# Nanobody replacements against ribonuclease P protein

The target is the ribonuclease P protein component from Microbacteriaceae.

Target sequence: MLAKANRITSADDYRVIVRRGAKVAGAHTVSYLRSRESGTDARFGFIVSKKVGTAVRRNLVRRRLKAVCHEALGDGVCDVDVVVRALPSASAADWNEIRAEVLNALERRRARASIDAASQKGE

Starting nanobody, numbered sequentially along the chain: QLQLVESGGGLVQAGGSLRLSCTASGSKQMMGWFRQGPGKEREFVAYIFGKTGGTMYADSVKGRFTISRDNAKNTLYLQMNSLKSEDTAVYYCAASPGGIRSPEWVWGKGTRVTVSS

Here is the predicted structure of the unmutated complex.
Amino acid sequence: MLAKANRITSADDYRVIVRRGAKVAGAHTVSYLRSRESGTDARFGFIVSKKVGTAVRRNLVRRRLKAVCHEALGDGVCDVDVVVRALPSASAADWNEIRAEVLNALERRRARASIDAASQKGE
Amino acid sequence: QLQLVESGGGLVQAGGSLRLSCTASGSKQMMGWFRQGPGKEREFVAYIFGKTGGTMYADSVKGRFTISRDNAKNTLYLQMNSLKSEDTAVYYCAASPGGIRSPEWVWGKGTRVTVSS
């Protein structure tokens, strides 16, 4: 579903993004966002630990998070690395709640930069 | 081509309410309200995301203002309650058709809100 170019595959990248990235916590997920250079693709990583549930449950949650991030790519999300951590509640959560949390985290980042630019003097 | 027309401004006493409207023509991804008070820089007020309906508010208006959108009418609203004299400003509707990568804000002409003591 996500192309290899849009995946975070390095353990070091995961650690740095989780430690130093901007954190957006929701009811079922925590997203960590790191800006990339302008003109680059978005990349996504996922943390779904055994605390989320059985292997079947974890695989379902992982598939859902990948689908949300693939949707975000189609909406033009770029210039960012995103690691999405599933909280234990994610295994039983309503799909639309998970989707909204992740998309809102991405949209808040995009909006913040645009809002800052629009709030500058005189224009 | 995206065009924005605001309405609903006026004179209101402190503690009162107003509802601003902004009708959009054309394609847009993000819409919001900004304001510029007398002798002040233009500042962000509220924002609504096109896809999820998620919202953002400036701290100065949280709990008092509510942004909403009626997709069928292609209209953005700002419900302003518990108005204060500090809310006196020209309020601008703004939209970004493309998001962060290549956004140009499209601005309405503004609607004046005056809050009297």
């Amino acid at each position: 579903m996500l192309a290899k170019a849009n995946r975070i595959t390095s353990a070091d990248d995961y650690r740095v993004i989780v430690r130093r990235g901007a954190k957006v916590a929701g009811a079922h997920t925590v997203s960590y966002l790191r800006s990339r250079e302008s003109g680059t693709d978005a990349r996504f990583g996922f943390i779904v630990s055994k605390k989320v549930g059985t292997a079947v449950r974890r695989n379902l949650v992982r598939r859902r998070l990948k689908a949300v991030c693939h949707e975000a790519l189609g909406d033009g999300v770029c210039d960012v690395d995103v690691v999405v951590r599933a909280l234990p509640s994610a295994s039983a959560a309503d799909w639309n709640e998970i989707r909204a949390e992740v998309l809102n985290a991405l949209e808040r980042r995009r909006a913040r930069a645009s809002i800052d630019a629009a709030s500058q003097k005189g224009e | 081509q995206l065009q924005l027309v605001e309405s609903g401004g006026g004179l209101v006493q402190a503690g009162g309410s107003l509802r601003l409207s902004c009708t959009a023509s054309g394609s847009k991804q993000m819409m919001g309200w900004f304001r510029q008070g007398p002798g002040k820089e233009r500042e962000f007020v509220a924002y609504i995301f096109g896809k999820t309906g998620g919202t953002m508010y400036a701290d100065s208006v949280k709990g008092r203002f509510t942004i909403s959108r009626d997709n069928a009418k292609n209209t953005l609203y700002l419900q302003m309650n518990s108005l204060k004299s500090e809310d006196t400003a020209v309020y601008y509707c703004a939209a970004s058709p493309g998001g962060i990568r290549s956004p140009e804000w499209v601005w309405g002409k503004g609607t004046r809100v005056t809050v009297s003591s």

All structures and effects on binding are computed from a model of the interface, not measured.

## Glycine 98 to arginine, tryptophan 105 to asparagine

What do these replacements in the binder's third binding loop, CDR3, do to complex formation?

Complex formation is predicted to be strongly favoured. Gly98 only grazes target Arg110, whereas the positive Arg98 forms a salt bridge with target Asp75. Asn105 gives up tryptophan's hydrogen bond to target Ser114 and its packing against Ser114 and Ala118. The new charge pair may outweigh that loss, though neither replacement is tested alone. This mutant becomes the parent sequence.

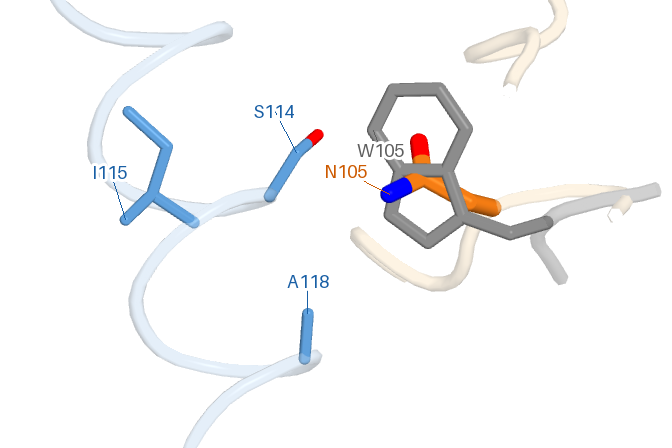
Tryptophan 105 to asparagine, with the old side chain gray, the new one orange, and target Ser114, Ile115 and Ala118 blue. Only one of the repeated predictions is pictured each time, with dashes for its possible hydrogen bonds; the discussion ignores those that don't recur across predictions.

## Isoleucine 100 to serine

Does changing isoleucine 100 to serine in CDR3 improve recognition of the target?

Yes, predicted recognition improves. Both residues hydrogen-bond to target Arg110 through their backbone, so that contact does not explain the gain. A small polar side chain may let its neighbours settle: binder Gln29 and Thr52 gain hydrogen bonds to target Asp75 and Asn104, respectively. Ser100 is carried forward.

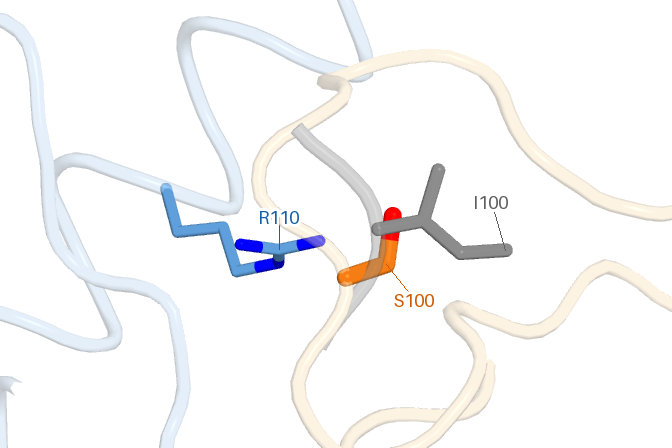
Isoleucine 100 to serine, beside target Arg110.

## Glycine 54 to histidine, glutamate 104 to leucine

Could these replacements in CDR2 and CDR3 give the binder a tighter hold?

No, the predicted hold is far looser. His54 makes fuller contact with target Asn104 than glycine does, but Leu104 trades glutamate's salt bridge with target Lys121 for contact with Ser114. The lost charge pair or glycine's lost flexibility could be responsible. The parent sequence stays.

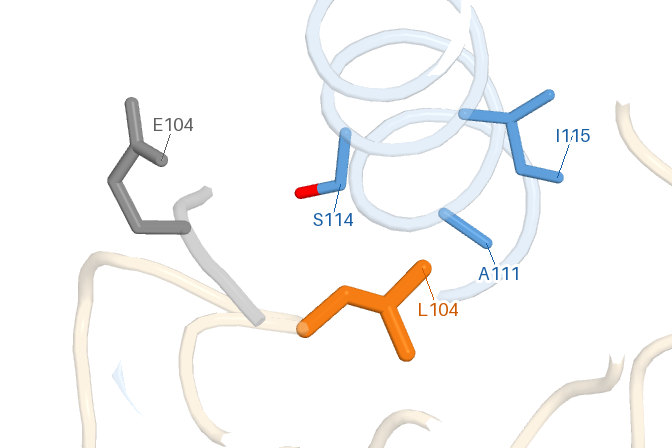
Glutamate 104 to leucine near target Ala111, Ser114 and Ile115, with the old binder laid onto the new pose.

## Threonine 52 to methionine, arginine 101 to glutamine

Would this CDR2 and CDR3 mutant bind less well than the parent sequence?

Yes, it is predicted to bind far less well and is set aside. Met52 still lies against target Ala100 and Leu103 but lacks the hydroxyl that bonds to Asn104 and Glu107. Neutral Gln101 keeps contact with target Gly76 and Cys78 while losing the salt bridge to Asp41 and a hydrogen bond to Thr40. Packing alone seems a poor substitute for these polar links.

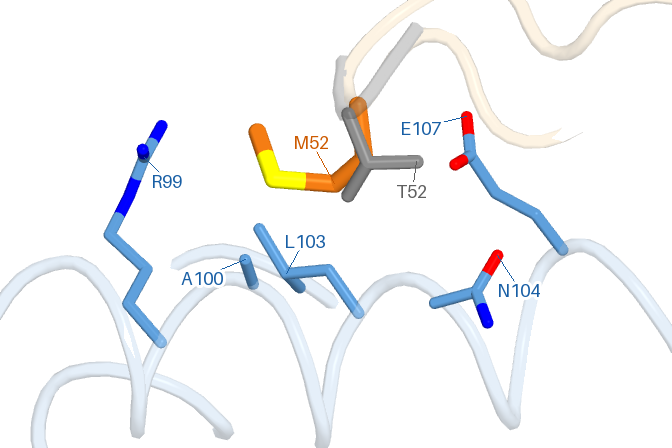
Threonine 52 to methionine, among target Ala100, Leu103, Asn104 and Glu107.

## Lysine 28 to tyrosine, glycine 50 to alanine, lysine 51 to alanine

How would you expect these CDR1 and CDR2 replacements to affect complex formation?

Complex formation is predicted to be favoured. Position 28 has no lasting target contact either way, and Ala50 loses a backbone hydrogen bond to target Glu107. Lys51 pairs with target Glu71 and Asp75 but sits near the positive Arg99; Ala51 instead bonds to that arginine through its backbone. Binder Arg98 and Gly99 pick up links to target Asp75. Relieved repulsion may help, though the contributions cannot be separated. All three replacements join the parent sequence.

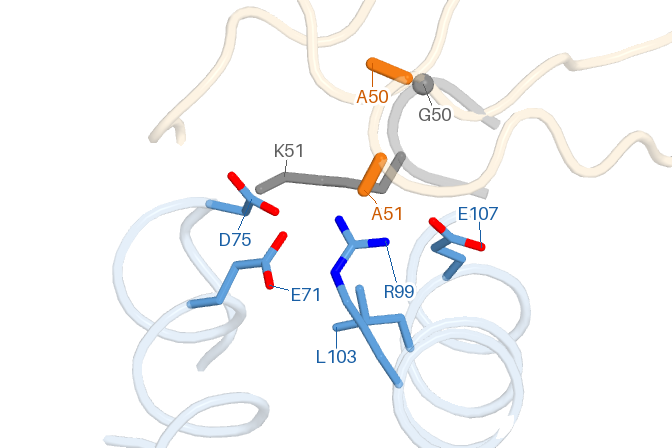
Lysine 51 to alanine and glycine 50 to alanine, near target Glu71, Asp75, Arg99 and Glu107.

## Methionine 30 to tryptophan, arginine 101 to methionine

Do these CDR1 and CDR3 replacements confer better recognition?

No, modelled recognition worsens sharply, and neither is kept. Trp30 retains contact with target Arg110 but exchanges Ala111 for Ser114. Met101 finds target Val80, Leu106 and Arg110 and bonds to the Cys78 backbone, yet cannot form arginine's salt bridge with Asp41. The missing charge, tryptophan's bulk or both may outweigh the new contacts.

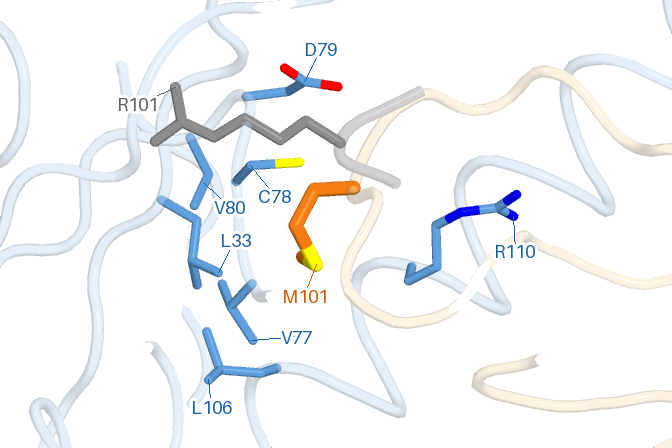
Arginine 101 to methionine near target Cys78, Val80, Leu106 and Arg110, with the old binder laid onto the new pose.

## Threonine 52 to alanine, methionine 56 to valine, arginine 101 to glutamate

Could this combination tighten the binder's grip?

No, the computed grip is much looser. Ala52 holds target Glu107 only through its backbone, and Val56, just beyond CDR2, remains as marginal a contact as methionine. Glu101 reverses the charge that pairs with target Asp41, plausibly turning attraction into repulsion. The parent sequence stands.

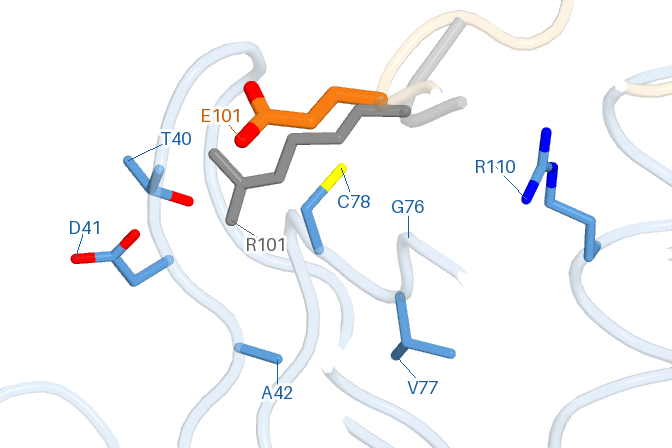
Arginine 101 to glutamate, with target Asp41, Gly76 and Cys78.

## Glutamine 29 to serine

Would changing glutamine 29 to serine in CDR1 weaken binding?

No, the mutant is expected to bind about as well. Gln29 hydrogen-bonds to target Arg110 and the Asp75 backbone, while the shorter serine scarcely reaches either. Those bonds apparently add little, perhaps because water can replace them. The parent sequence keeps Gln29.

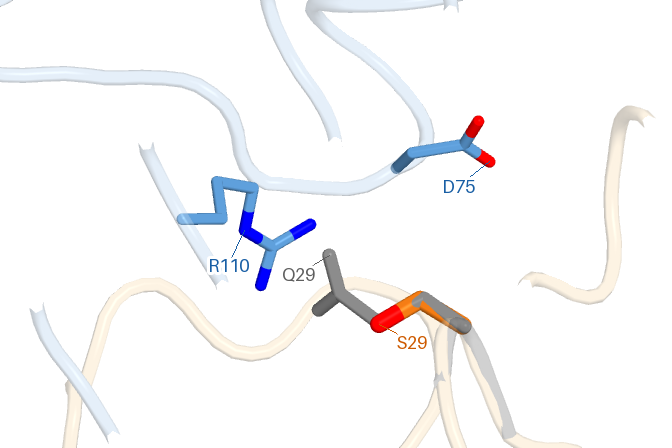
Glutamine 29 to serine, with target Asp75 and Arg110.

## Arginine 101 to serine, proline 103 to glycine, asparagine 105 to serine

What happens to complex formation with these CDR3 replacements?

It is predicted to be strongly disfavoured, so none is retained. Ser101 still meets target Cys78 but loses the salt bridge to Asp41. Gly103 preserves a backbone bond to target Ser114 without proline's contact with Ala113, and position 105 stays peripheral. Lost charge and a floppier loop are both plausible causes.

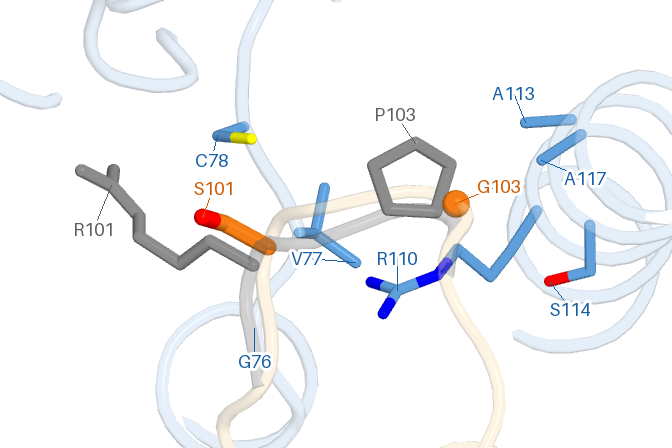
Arginine 101 to serine and proline 103 to glycine, near target Gly76, Cys78, Ala113 and Ser114.

## Threonine 52 to methionine, threonine 55 to tyrosine, arginine 101 to histidine

Does this CDR2 and CDR3 mutant recognise the target better?

No, predicted recognition is far worse. Met52 shifts from target Leu103 and Glu107 to Ala100, Glu101 and Asn104, losing threonine's hydrogen bond. Tyr55 loses a backbone bond to target Arg108. His101, shorter than arginine and mostly uncharged, makes no salt bridge with target Asp41. Any of these polar losses could matter, and the parent sequence is unchanged.

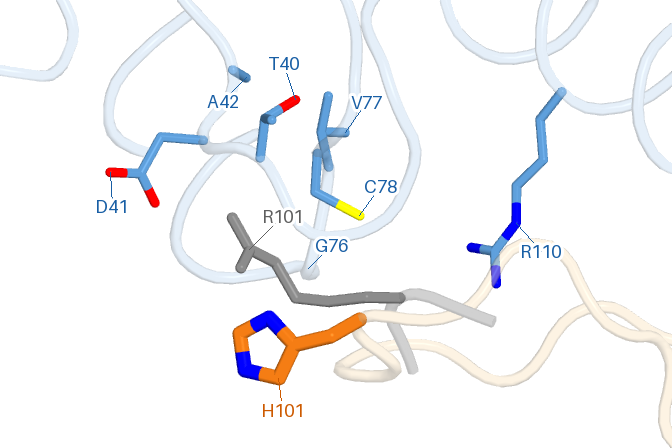
Arginine 101 to histidine, with target Asp41, Gly76 and Cys78.

## Methionine 30 to isoleucine, methionine 56 to tyrosine, asparagine 105 to leucine

Could these replacements give a firmer hold on the target?

No, the modelled hold is looser, and they are dropped. Ile30 touches target Arg110 and Ala111 as methionine does, while Tyr56 and Leu105 turn glancing contacts into packing against target Ile115 and Ser114, respectively. These contacts do not explain the decline. It may reflect backbone hydrogen bonds lost elsewhere, from binder Thr55 and Pro103 to target Arg108 and Ser114.

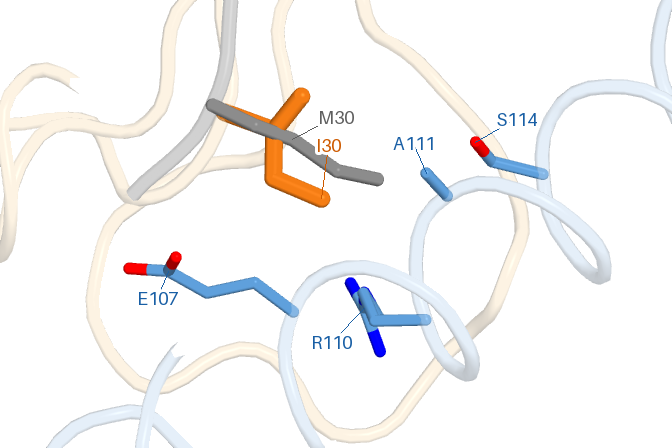
Methionine 30 to isoleucine, beside target Arg110 and Ala111.

## Serine 100 to tryptophan

Would the serine 100 to tryptophan mutant bind less well than the parent sequence?

Yes, predicted binding is far weaker. Trp100 lies against target Gly76, Val77, Leu106 and Arg110, but the backbone bond to Arg110 disappears, as does binder Ser96's bond to that residue. Isoleucine and serine both allow the backbone bond, suggesting that the large ring displaces CDR3. Ser100 stays.

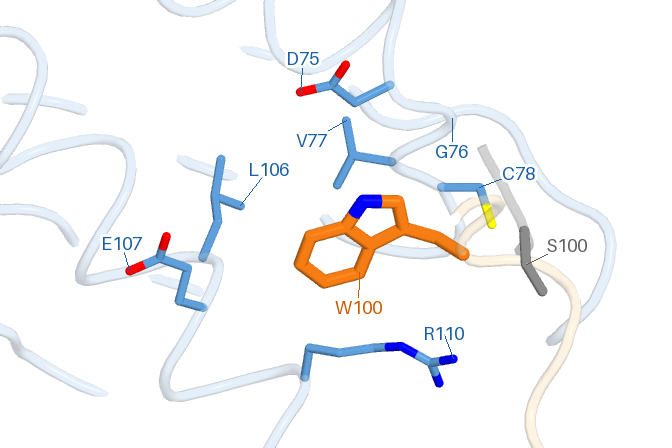
Serine 100 to tryptophan, among target Gly76, Val77, Leu106 and Arg110.

## Phenylalanine 49 to tyrosine, alanine 51 to isoleucine, serine 102 to glutamate

What outcome for complex formation would you predict from these CDR2 and CDR3 replacements?

Complex formation is computed to be strongly disfavoured. Tyr49 keeps phenylalanine's contacts with target Glu107 and Ala111 and adds Arg108. Ile51 moves its backbone bond from target Arg99 to Glu107 and presses against Asp75, which loses its bond to binder Gly99. Glu102 loses the backbone bond to target Arg110 and, despite its charge, forms no salt bridge. Crowding may be the cause, and none is kept.

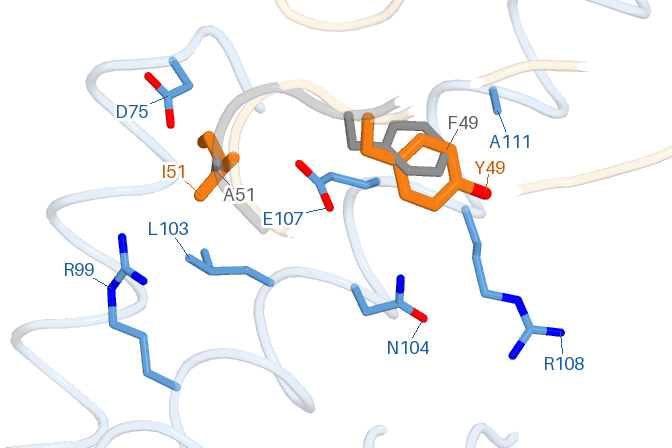
Alanine 51 to isoleucine and phenylalanine 49 to tyrosine, near target Asp75, Glu107, Arg108 and Ala111.

## Phenylalanine 49 to isoleucine, arginine 101 to glutamine

Does this pair of replacements improve recognition?

No, recognition is predicted to worsen greatly, and the parent sequence remains. The mutant removes both the ring resting on target Glu107 and Ala111 and the charge that pairs with Asp41. Either could matter, but its placement on the target is too uncertain to assign new contacts.

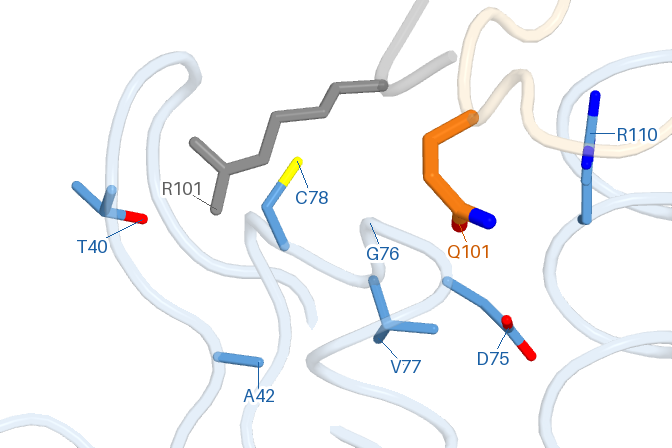
Arginine 101 to glutamine, with target Thr40, Gly76 and Cys78.

## Phenylalanine 49 to arginine, alanine 51 to glutamine

Could these CDR2 replacements make the binder hold on more tightly?

No, a far looser hold is predicted, and neither is carried forward. In the parent sequence, Phe49 rests on the target helix at Glu107 and Ala111, and Ala51 bonds to target Arg99. An added positive charge may suit this arginine-rich helix poorly, but no reliable model of the mutant complex is available to check that idea.

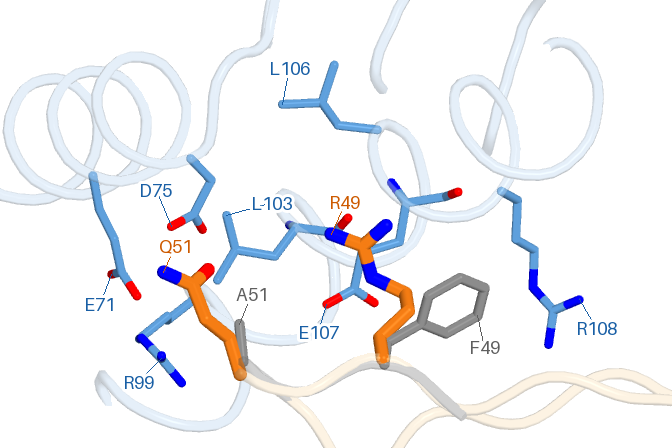
Phenylalanine 49 to arginine and alanine 51 to glutamine near target Arg99, Glu107 and Arg108, with the mutant laid onto the earlier design's pose.

## Methionine 30 to asparagine, alanine 51 to arginine, glycine 99 to arginine

Would this mutant, altered in each binding loop, bind less well than the parent sequence?

Yes, it is expected to bind much less well and is not adopted. Asn30 trades packing against target Arg110 and Ala111 for a hydrogen bond to Glu107. Arg51, like the earlier lysine, pairs with target Glu71 and Asp75 but approaches the target's positive Arg99. The binder's own Arg99 loses glycine's backbone bond to target Asp75. The new salt bridges apparently cannot offset these costs.

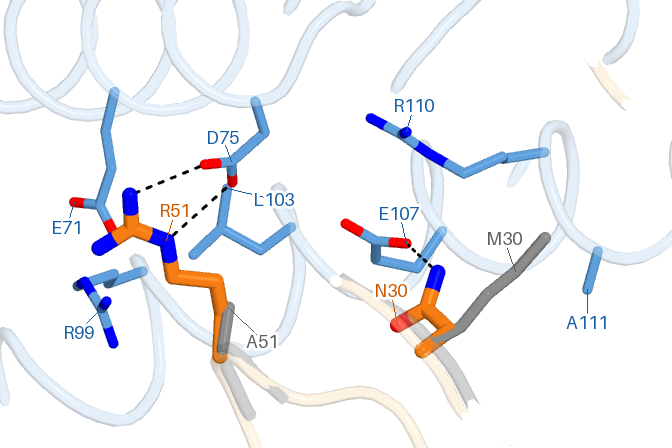
Alanine 51 to arginine and methionine 30 to asparagine, near target Glu71, Asp75, Arg99, Glu107 and Arg110.

## What the target wants from a binder

The best design carries Tyr28, Ala50, Ala51, Arg98, Ser100 and Asn105. Its interface is modelled with confidence, and it is predicted to bind far better than the starting nanobody.

Final sequence: QLQLVESGGGLVQAGGSLRLSCTASGSYQMMGWFRQGPGKEREFVAYIFAATGGTMYADSVKGRFTISRDNAKNTLYLQMNSLKSEDTAVYYCAASPRGSRSPENVWGKGTRVTVSS

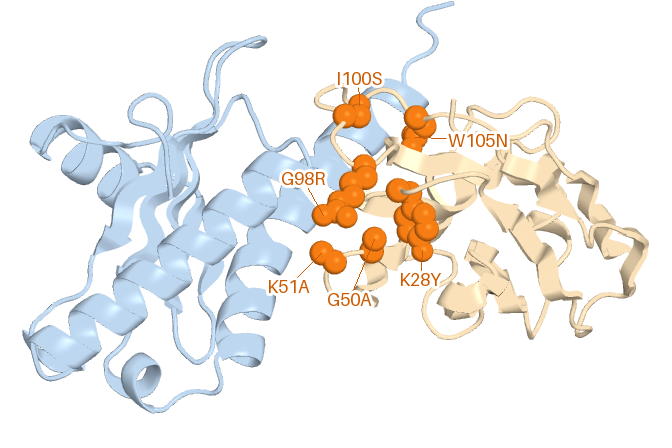
The final complex, with the target pale blue, the binder pale orange and side chains that differ from the start as orange spheres.

The predictions favour a binder that lays hydrophobic side chains along the target helix from Glu107 to Ala118, here Met30, Phe34, Phe44, Tyr47, Phe49 and Trp107. Of these, only Met30 and Phe49 are varied, so the case for the rest is structural.

They also favour well-placed positive charges: binder Arg98 against target Asp75, and binder Arg101 against target Asp41. Every mutant lacking Arg101 fares far worse, although each carries other replacements too. Small binder residues suit the close approaches: Ala51, Gly99, Ser100 and Ser102 bond through their backbones, and Thr52 offers a hydroxyl to target Glu107.

The predictions argue against tryptophan at binder position 100 and, less directly, against long side chains at 51, losing the ring at 49 or the hydroxyl at 52, and adding packing at the expense of backbone hydrogen bonds.